Side-chain replacements in a nanobody designed against Csm2

The binding site on the CRISPR system Cms protein Csm2, from Epsilonproteobacteria, posed a problem of mixed chemistry. On this largely helical surface, hydrophobic side chains lay among lysines, arginines and glutamates, so a binder had to cover nonpolar patches while accommodating charges of both signs. All structures and binding outcomes described here were computed by a model, and none was measured experimentally.

Target sequence: MIVLNLKEDKELLNETAKEWAEKIKRTKKTQVRNFYDKVLELEEKIKKEDFDDVLPFIKMLNSKVAYAVNRRVASREFQEMIESCIKQIDTKEKFNTFKLFFEAVIGFYKGE

Starting nanobody sequence: EVQLVESGGGLVQAGGSLRLSCVASGITLDNRFLAWYRQPPGNERDWVATIYGDITIYADSVKGRFTVSRDNAKNTLYLQMNSLEPEDTATYYCWDVRNWIWGQGTLVTVSS

Here is the predicted structure of the unmutated complex.
Amino acid sequence: MIVLNLKEDKELLNETAKEWAEKIKRTKKTQVRNFYDKVLELEEKIKKEDFDDVLPFIKMLNSKVAYAVNRRVASREFQEMIESCIKQIDTKEKFNTFKLFFEAVIGFYKGE
Amino acid sequence: EVQLVESGGGLVQAGGSLRLSCVASGITLDNRFLAWYRQPPGNERDWVATIYGDITIYADSVKGRFTVSRDNAKNTLYLQMNSLEPEDTATYYCWDVRNWIWGQGTLVTVSS
């Protein structure tokens, strides 16, 4: 289970991220990159807009990953990762922790 | 062309210190997620430290001994390594997740 709190999971950016990088290896690099790019776009919106106005677009990542899985360009493990994180995001701090986790996962990612 | 070039590695006695540098070209480092990773000989790459804005996060194995910092004027990421131990022996890489780019690495060898 992913816990978006660095004090509660001190391995979030290490062993936890490493485990999830292995779990999502069937999702192609291009799709992992596409979703990371979406996270970066949301980060920029959070800097310029009220967080509560951006939150619905953060939640929209769930529908985007479901669509990618239905098209067989992303794995169910990747959907599980995204959805598990998104349900916890109710503050700017949690979004930032999610971004850090995702970046750490990418750092361990060895898929194609 | 985006490049990251690490330097500052070398041979050092246990208990010693080194400062690694990662000079970026083709991008600016400010406000980016940047990380140090290391690959011990014959082992997989391990996360060491991350910097994002004012946030710095360290692996437990290096916490209190290593410090990551950034000099935006010089477009350079640093890793200050103190109290080095033989298990710190590795090739150290800087990482820019946004461009999915690694540097070439700089070898650190810590003798007992």

Residues were numbered sequentially along each chain, not by an antibody convention. Each design was made from, and compared with, the parent sequence, meaning the best design up to that point.

Design 1. Binder tryptophan 100, in CDR3, was changed to methionine. The tryptophan had rested against target Lys29, Val32, Arg33 and Ile106. For this variant, predicted affinity fell relative to the parent sequence, which was retained. The model could not place the variant reliably, so its contacts were unknown. A thin, flexible chain was probably a poor substitute for the broad indole ring.

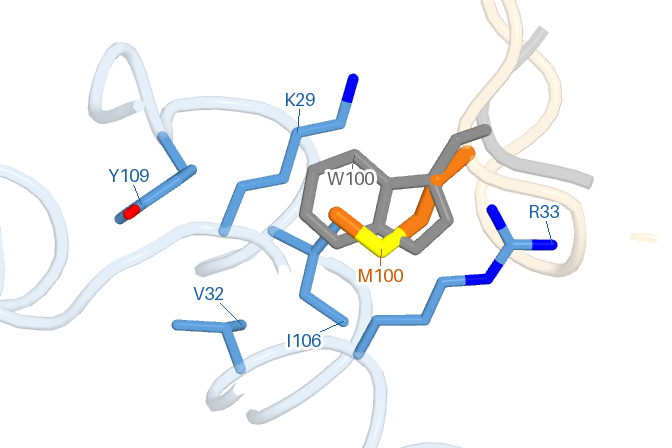
Tryptophan 100 to methionine beside target Lys29, Val32, Arg33, Ile106 and Tyr109, with the old side chain gray, the new one orange and target residues blue. Here and below, any dashes link polar atoms that lie close in one sampled model; a bond that most other predictions lack is treated as absent in the text.

Design 2. The same binder residue, with the same target contacts, was changed from tryptophan 100 to leucine. The model suggested that this hindered recognition of the target, and Trp100 was kept. Again, no dependable binding arrangement emerged. Leucine is strongly hydrophobic, so the position appeared to need size or aromatic shape as well.

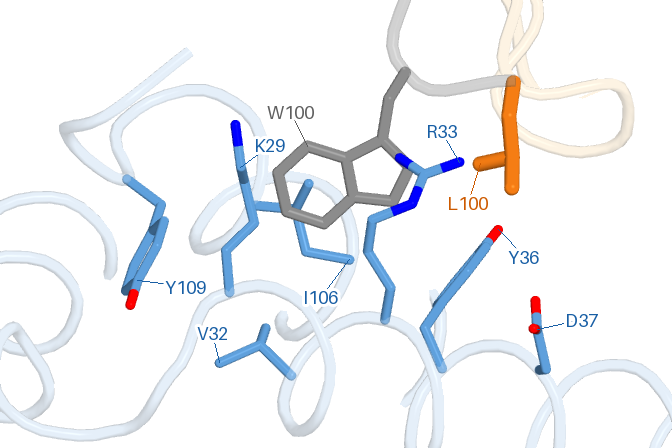
Tryptophan 100 to leucine, with target Lys29, Val32, Arg33, Ile106 and Tyr109 among the residues drawn.

Design 3. In CDR2 of the binder, isoleucine 57, which had touched target Leu13, was changed to tyrosine. In short, better binding was predicted, and this design became the parent sequence. Tyr57 kept the Leu13 contact and also reached target Leu6 and Leu100. Wider coverage of this leucine patch plausibly explained the gain, which came although binder Asp46 now lay near the like-charged target Glu15.

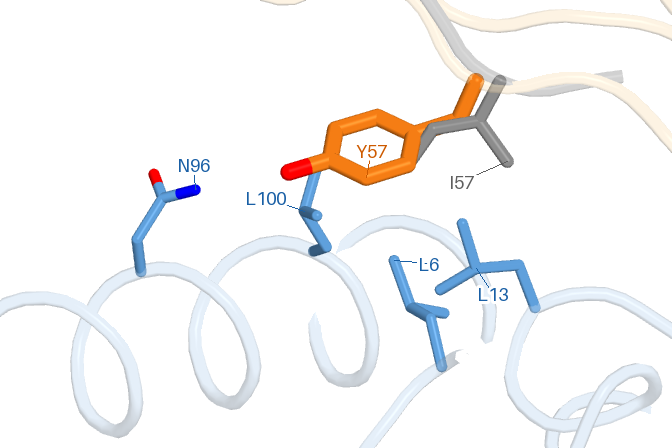
Isoleucine 57 to tyrosine, with target Leu6, Leu13, Asn96 and Leu100.

Design 4. Binder tyrosine 52, also in CDR2, was changed to lysine. In the parent sequence it had formed a hydrogen bond with target Glu43. The replacement made predicted binding much weaker and was discarded. The position of the variant on the target was uncertain. One possible cause was that, in this background, a lysine gained too little from Glu43 to offset the nearby positive charge of target Lys99.

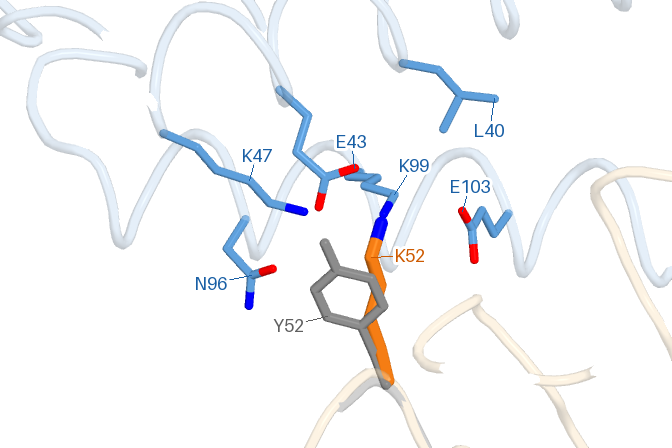
Tyrosine 52 to lysine, laid onto the earlier design's pose, with target residues including Glu43, Asn96, Lys99 and Glu103.

Design 5. In CDR1 of the binder, phenylalanine 33 was changed to aspartate. The ring had lain against target Leu100 and Glu103. Predicted affinity rose greatly relative to the parent sequence, and Asp33 was carried forward. It formed a salt bridge with target Lys99 while still touching the like-charged Glu103. Binder Tyr52 also gained a hydrogen bond to target Asn96 and packed against Asn96 and Lys99. The new ion pair and these neighboring contacts apparently outweighed both the lost ring and any repulsion.

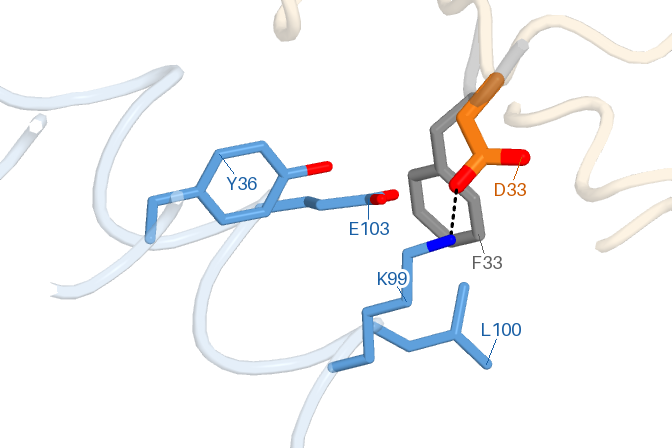
Phenylalanine 33 to aspartate, with target Tyr36, Lys99, Leu100 and Glu103.

Design 6. Binder tryptophan 100 was changed to methionine in the Asp33 background, where the indole had contacted target Tyr109 as well as Lys29, Val32, Arg33 and Ile106. The model suggested that recognition was severely hindered, and the parent sequence stood. Met100 kept Lys29, Arg33 and Ile106 but lost Val32 and Tyr109, suggesting that it filled only part of the site. A new backbone hydrogen bond between binder Trp47 and target Asn14 did not compensate.

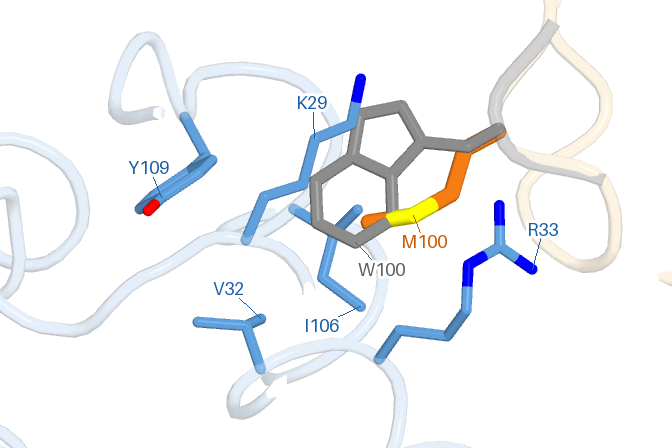
Tryptophan 100 to methionine, with target Lys29, Val32, Arg33, Ile106 and Tyr109.

Design 7. Binder valine 97, in CDR3, was changed to tyrosine. The valine had sat against target Tyr36, Glu103 and Ile106. The prediction, in brief, was much worse binding, and the replacement was dropped. Tyr97 touched only Glu103, and binder Trp100 lost its contact with target Tyr109. The ring was probably too large for the space and disturbed the seating of the loop.

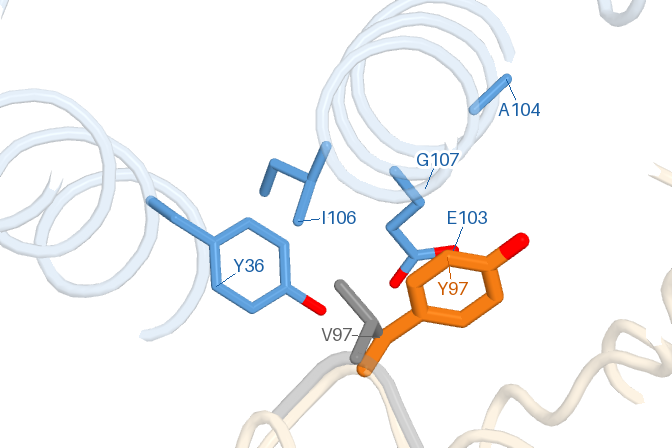
Valine 97 to tyrosine, with target Tyr36, Glu103, Ala104, Ile106 and Gly107.

Design 8. Binder tyrosine 52 was changed to lysine, this time with Asp33 present. The tyrosine had hydrogen-bonded to target Asn96 and packed against Asn96, Lys99 and Leu100. The replacement made predicted binding stronger and entered the parent sequence. Lys52 formed a salt bridge with target Glu43 and retained the Asn96 and Leu100 contacts, although it lay close to the positive Lys99. Binder Asp60 also came to touch target Lys10. This variant differed from design 4 only at position 33, so the acid there may have offset the charge of Lys99 and made a neighboring lysine acceptable.

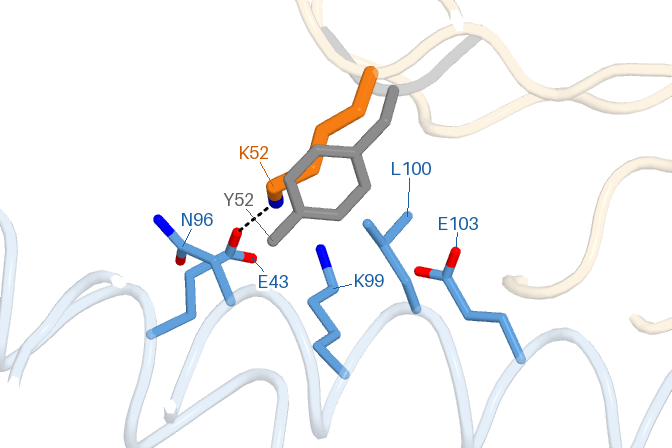
Tyrosine 52 to lysine, with target Glu43, Asn96, Lys99, Leu100 and Glu103.

Design 9. Binder arginine 32, a CDR1 residue with no persistent target contact, was changed to asparagine. Predicted affinity stayed about level with that of the parent sequence, which was retained. Asn32 was likewise unengaged, and the contact between binder Asp60 and target Lys10 disappeared. Neither the arginine nor that contact seemed to contribute much.

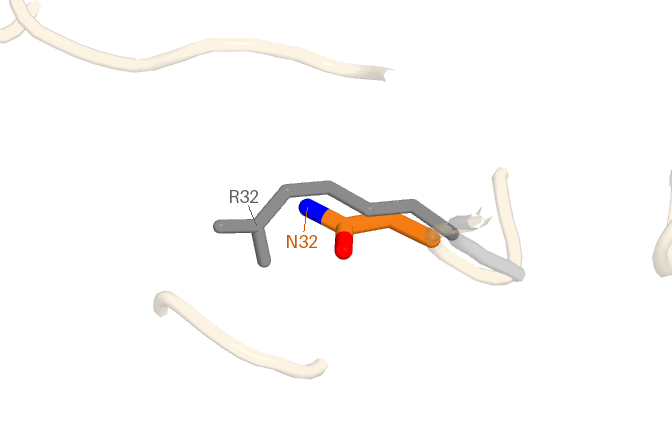
Arginine 32 to asparagine, with no target residue near enough to be drawn.

Design 10. Binder tryptophan 100 was changed to methionine in the parent sequence that now carried Lys52. The indole had still spanned target Lys29, Val32, Arg33, Ile106 and Tyr109. According to the model, the replacement hindered recognition, and it was not adopted. Val32 and Tyr109 were again lost, suggesting that the charge pairs elsewhere had not removed the need for the ring.

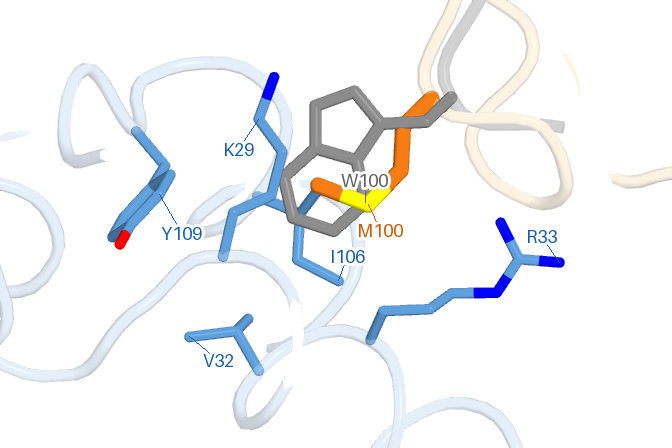
Tryptophan 100 to methionine, with target Lys29, Val32, Arg33, Ile106 and Tyr109.

Design 11. In CDR2 of the binder, threonine 56, which had made no lasting contact with the target, was changed to lysine. In short, essentially no change in binding was predicted, and Thr56 stayed. The lysine found no partner either, so its charge was presumably too far from the target to matter.

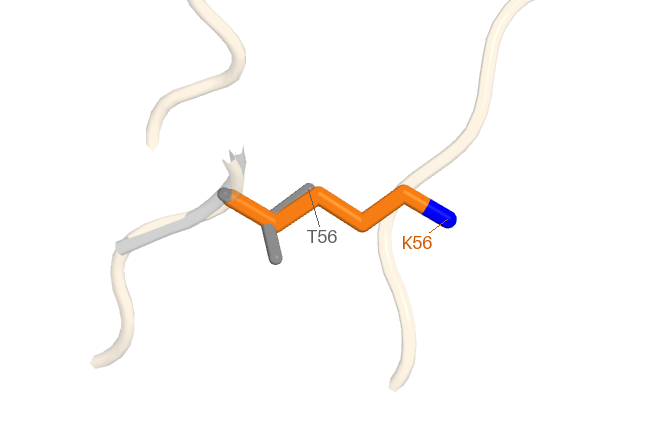
Threonine 56 to lysine, with no target residue within drawing distance.

Design 12. Binder aspartate 33 was changed to asparagine. The aspartate had paired with target Lys99 and touched Glu103. The replacement made predicted binding far weaker and was rejected. Asn33 hydrogen-bonded to Glu103, but the Lys99 salt bridge was gone. Binder Lys52 also lost its salt bridge to target Glu43 and its contact with Asn96, and binder Asp60 left target Lys10. Because asparagine has nearly the shape of aspartate, the result pointed to the negative charge as the support for this network.

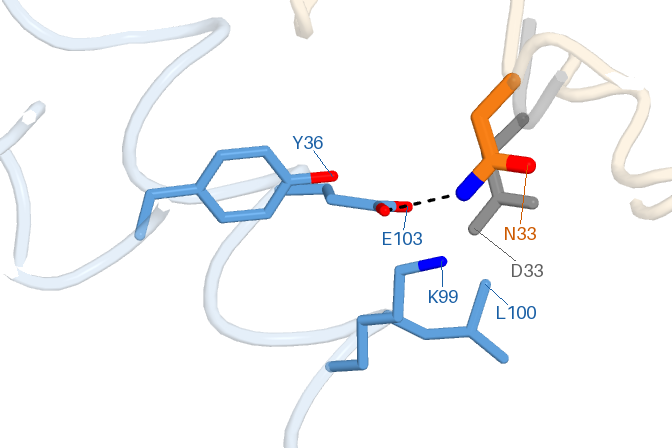
Aspartate 33 to asparagine, with target Tyr36, Lys99, Leu100 and Glu103.

Design 13. Two binder replacements were combined, aspartate 30 to glutamate in CDR1 and tryptophan 100 to methionine. Asp30 had no stable target contact, whereas Trp100 had covered target Lys29, Val32, Arg33, Ile106 and Tyr109. Predicted affinity fell relative to the parent sequence, and neither replacement was kept. Glu30 remained unengaged, and Met100 lacked the Val32 and Tyr109 contacts. The decline resembled that of design 10, so the methionine was probably sufficient to explain it.

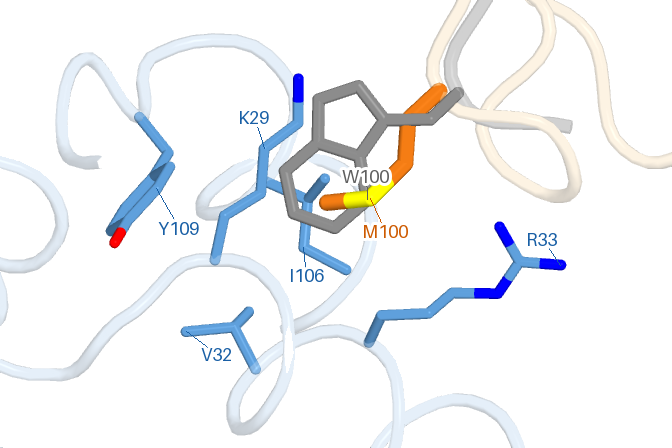
The tryptophan 100 to methionine replacement, with target Lys29, Val32, Arg33, Ile106 and Tyr109.

Design 14. Binder aspartate 33, the partner of target Lys99 and neighbor of Glu103, was changed to leucine. The model suggested that this greatly hindered recognition, and Asp33 was retained. No trustworthy complex was obtained. Leucine could not supply a countercharge for Lys99 and would probably have placed a nonpolar group among charged ones.

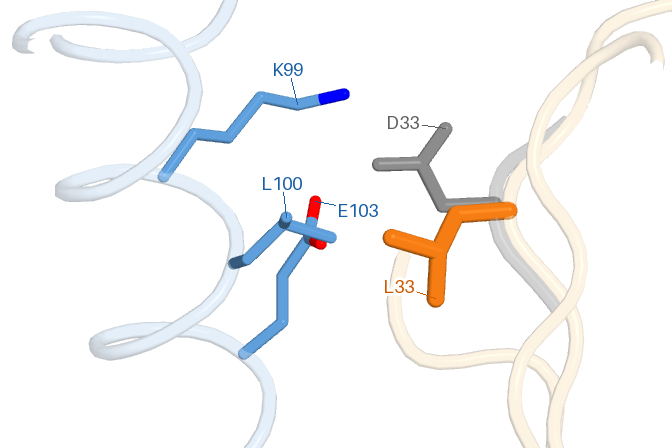
Aspartate 33 to leucine, with target Lys99, Leu100 and Glu103.

Design 15. Binder aspartate 33, with the same salt bridge and Glu103 contact on the target, was changed to tyrosine. Put briefly, much worse binding was predicted, and the parent sequence was unchanged. The placement of this variant was also unreliable. An aromatic ring, even one bearing a hydroxyl group, seemed unable to stand in for the carboxylate.

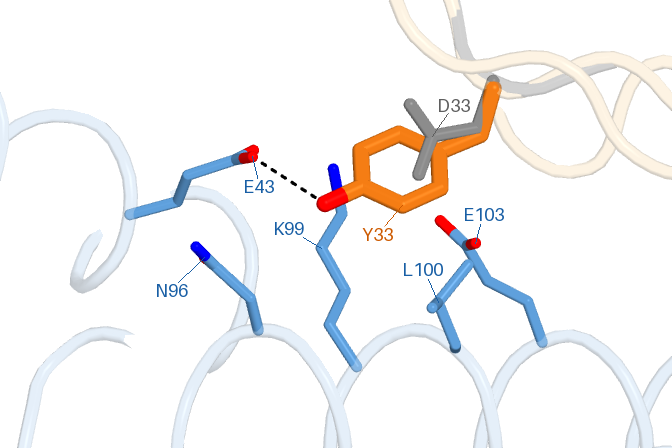
Aspartate 33 to tyrosine, with target Glu43, Asn96, Lys99, Leu100 and Glu103.

Design 16. In CDR3 of the binder, asparagine 99 to phenylalanine was combined with tryptophan 100 to methionine. Asn99 had only grazed target Arg33, and Trp100 had lain across Lys29, Val32, Arg33, Ile106 and Tyr109. Together the replacements made predicted binding much weaker, and both were discarded. Phe99 made similarly marginal contact, Met100 lost Val32 and Tyr109, and binder Val97 gained a backbone hydrogen bond to target Arg33. The loss exceeded that of design 10, so the phenylalanine may have added a cost, although the contacts did not show why.

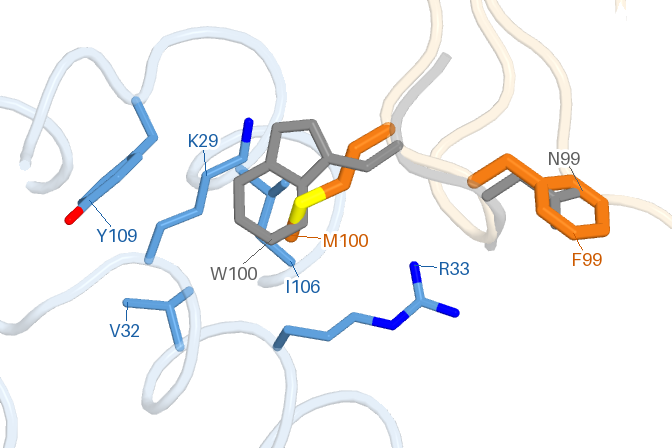
Asparagine 99 to phenylalanine and tryptophan 100 to methionine, with target Lys29, Val32, Arg33, Ile106 and Tyr109.

Design 17. Binder valine 97, which had packed against target Tyr36, Glu103 and Ile106, was changed to lysine. Predicted affinity fell steeply relative to the parent sequence, and the replacement was not kept. The model did not settle on a binding arrangement. Although Glu103 offered an opposite charge, the long side chain probably fitted poorly in this confined, partly nonpolar space.

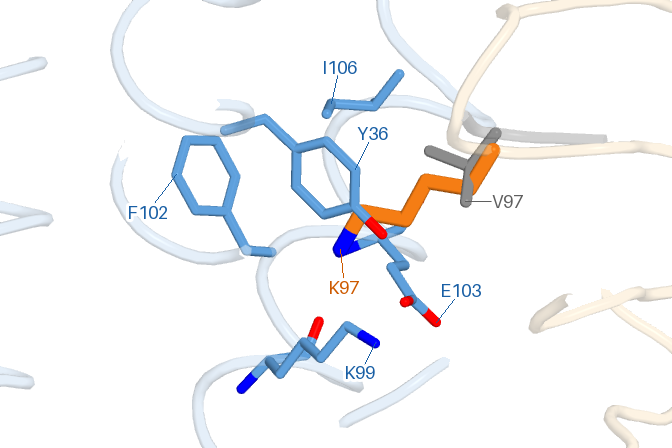
Valine 97 to lysine, laid onto the earlier design's pose, with target Tyr36, Lys99, Phe102, Glu103 and Ile106.

Design 18. Two binder replacements were made, tyrosine 57 to proline and valine 97 to alanine. Tyr57 had contacted target Leu6, Leu13 and Leu100, and Val97 had contacted Tyr36, Glu103 and Ile106. The model suggested that the pair enhanced recognition, and both were carried forward. Pro57 kept Leu6 and Leu13 but gave up Leu100, Ala97 kept the valine's contacts, and binder Asp33 now lay near the like-charged target Glu43. Proline may have stiffened CDR2, or alanine may have eased the fit of CDR3. The contacts did not explain the gain, and neither replacement was tested alone.

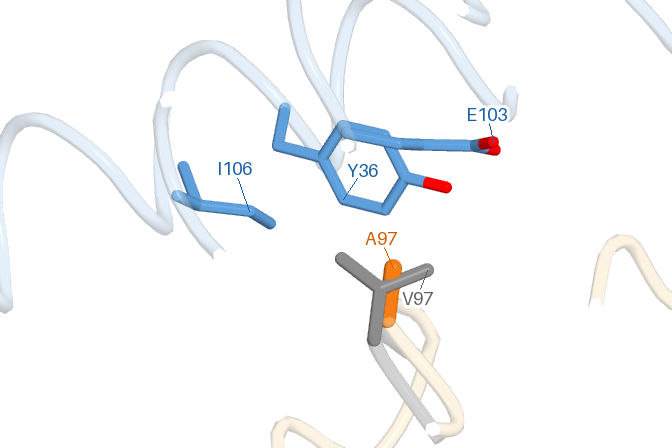
The valine 97 to alanine replacement, with target Tyr36, Glu103 and Ile106.

Design 18 was the best overall, with a confidently modelled interface and far better predicted binding than the starting nanobody. It differed from the start at Asp33, Lys52, Pro57 and Ala97.

Final nanobody sequence: EVQLVESGGGLVQAGGSLRLSCVASGITLDNRDLAWYRQPPGNERDWVATIKGDITPYADSVKGRFTVSRDNAKNTLYLQMNSLEPEDTATYYCWDARNWIWGQGTLVTVSS

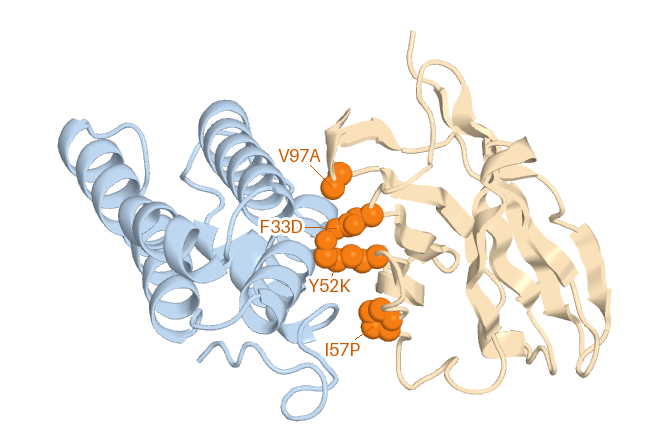
The whole final complex, with the target pale blue, the binder pale orange and the side chains that differ from the start shown as orange spheres.

The predictions favored a binder that combined paired charges with well-fitted nonpolar packing. Binder position 33 called for an aspartate facing target Lys99, even with target glutamates nearby. Lysine at binder position 52 paired with target Glu43, but was favored only once that aspartate was present. Binder position 100 called for the broad ring of tryptophan, which reached target Val32 and Tyr109 as well as Lys29, Arg33 and Ile106. Binder position 97 suited a small nonpolar residue against target Tyr36, Glu103 and Ile106, and position 57 suited one able to contact both target Leu6 and Leu13.

Other contacts in the final model went untested. Binder Tyr37, Trp47, Trp95 and Trp102 together covered target Ile106, Gly107 and Phe108, binder Asp46 paired with target Lys18, and binder Arg98 met target Arg33 and Leu40. Replacements at binder positions 32 and 56, which lacked steady contacts, brought no predicted benefit. The predictions argued against neutral residues at binder position 33, bulky or long side chains at 97, and smaller aliphatic substitutes for Trp100.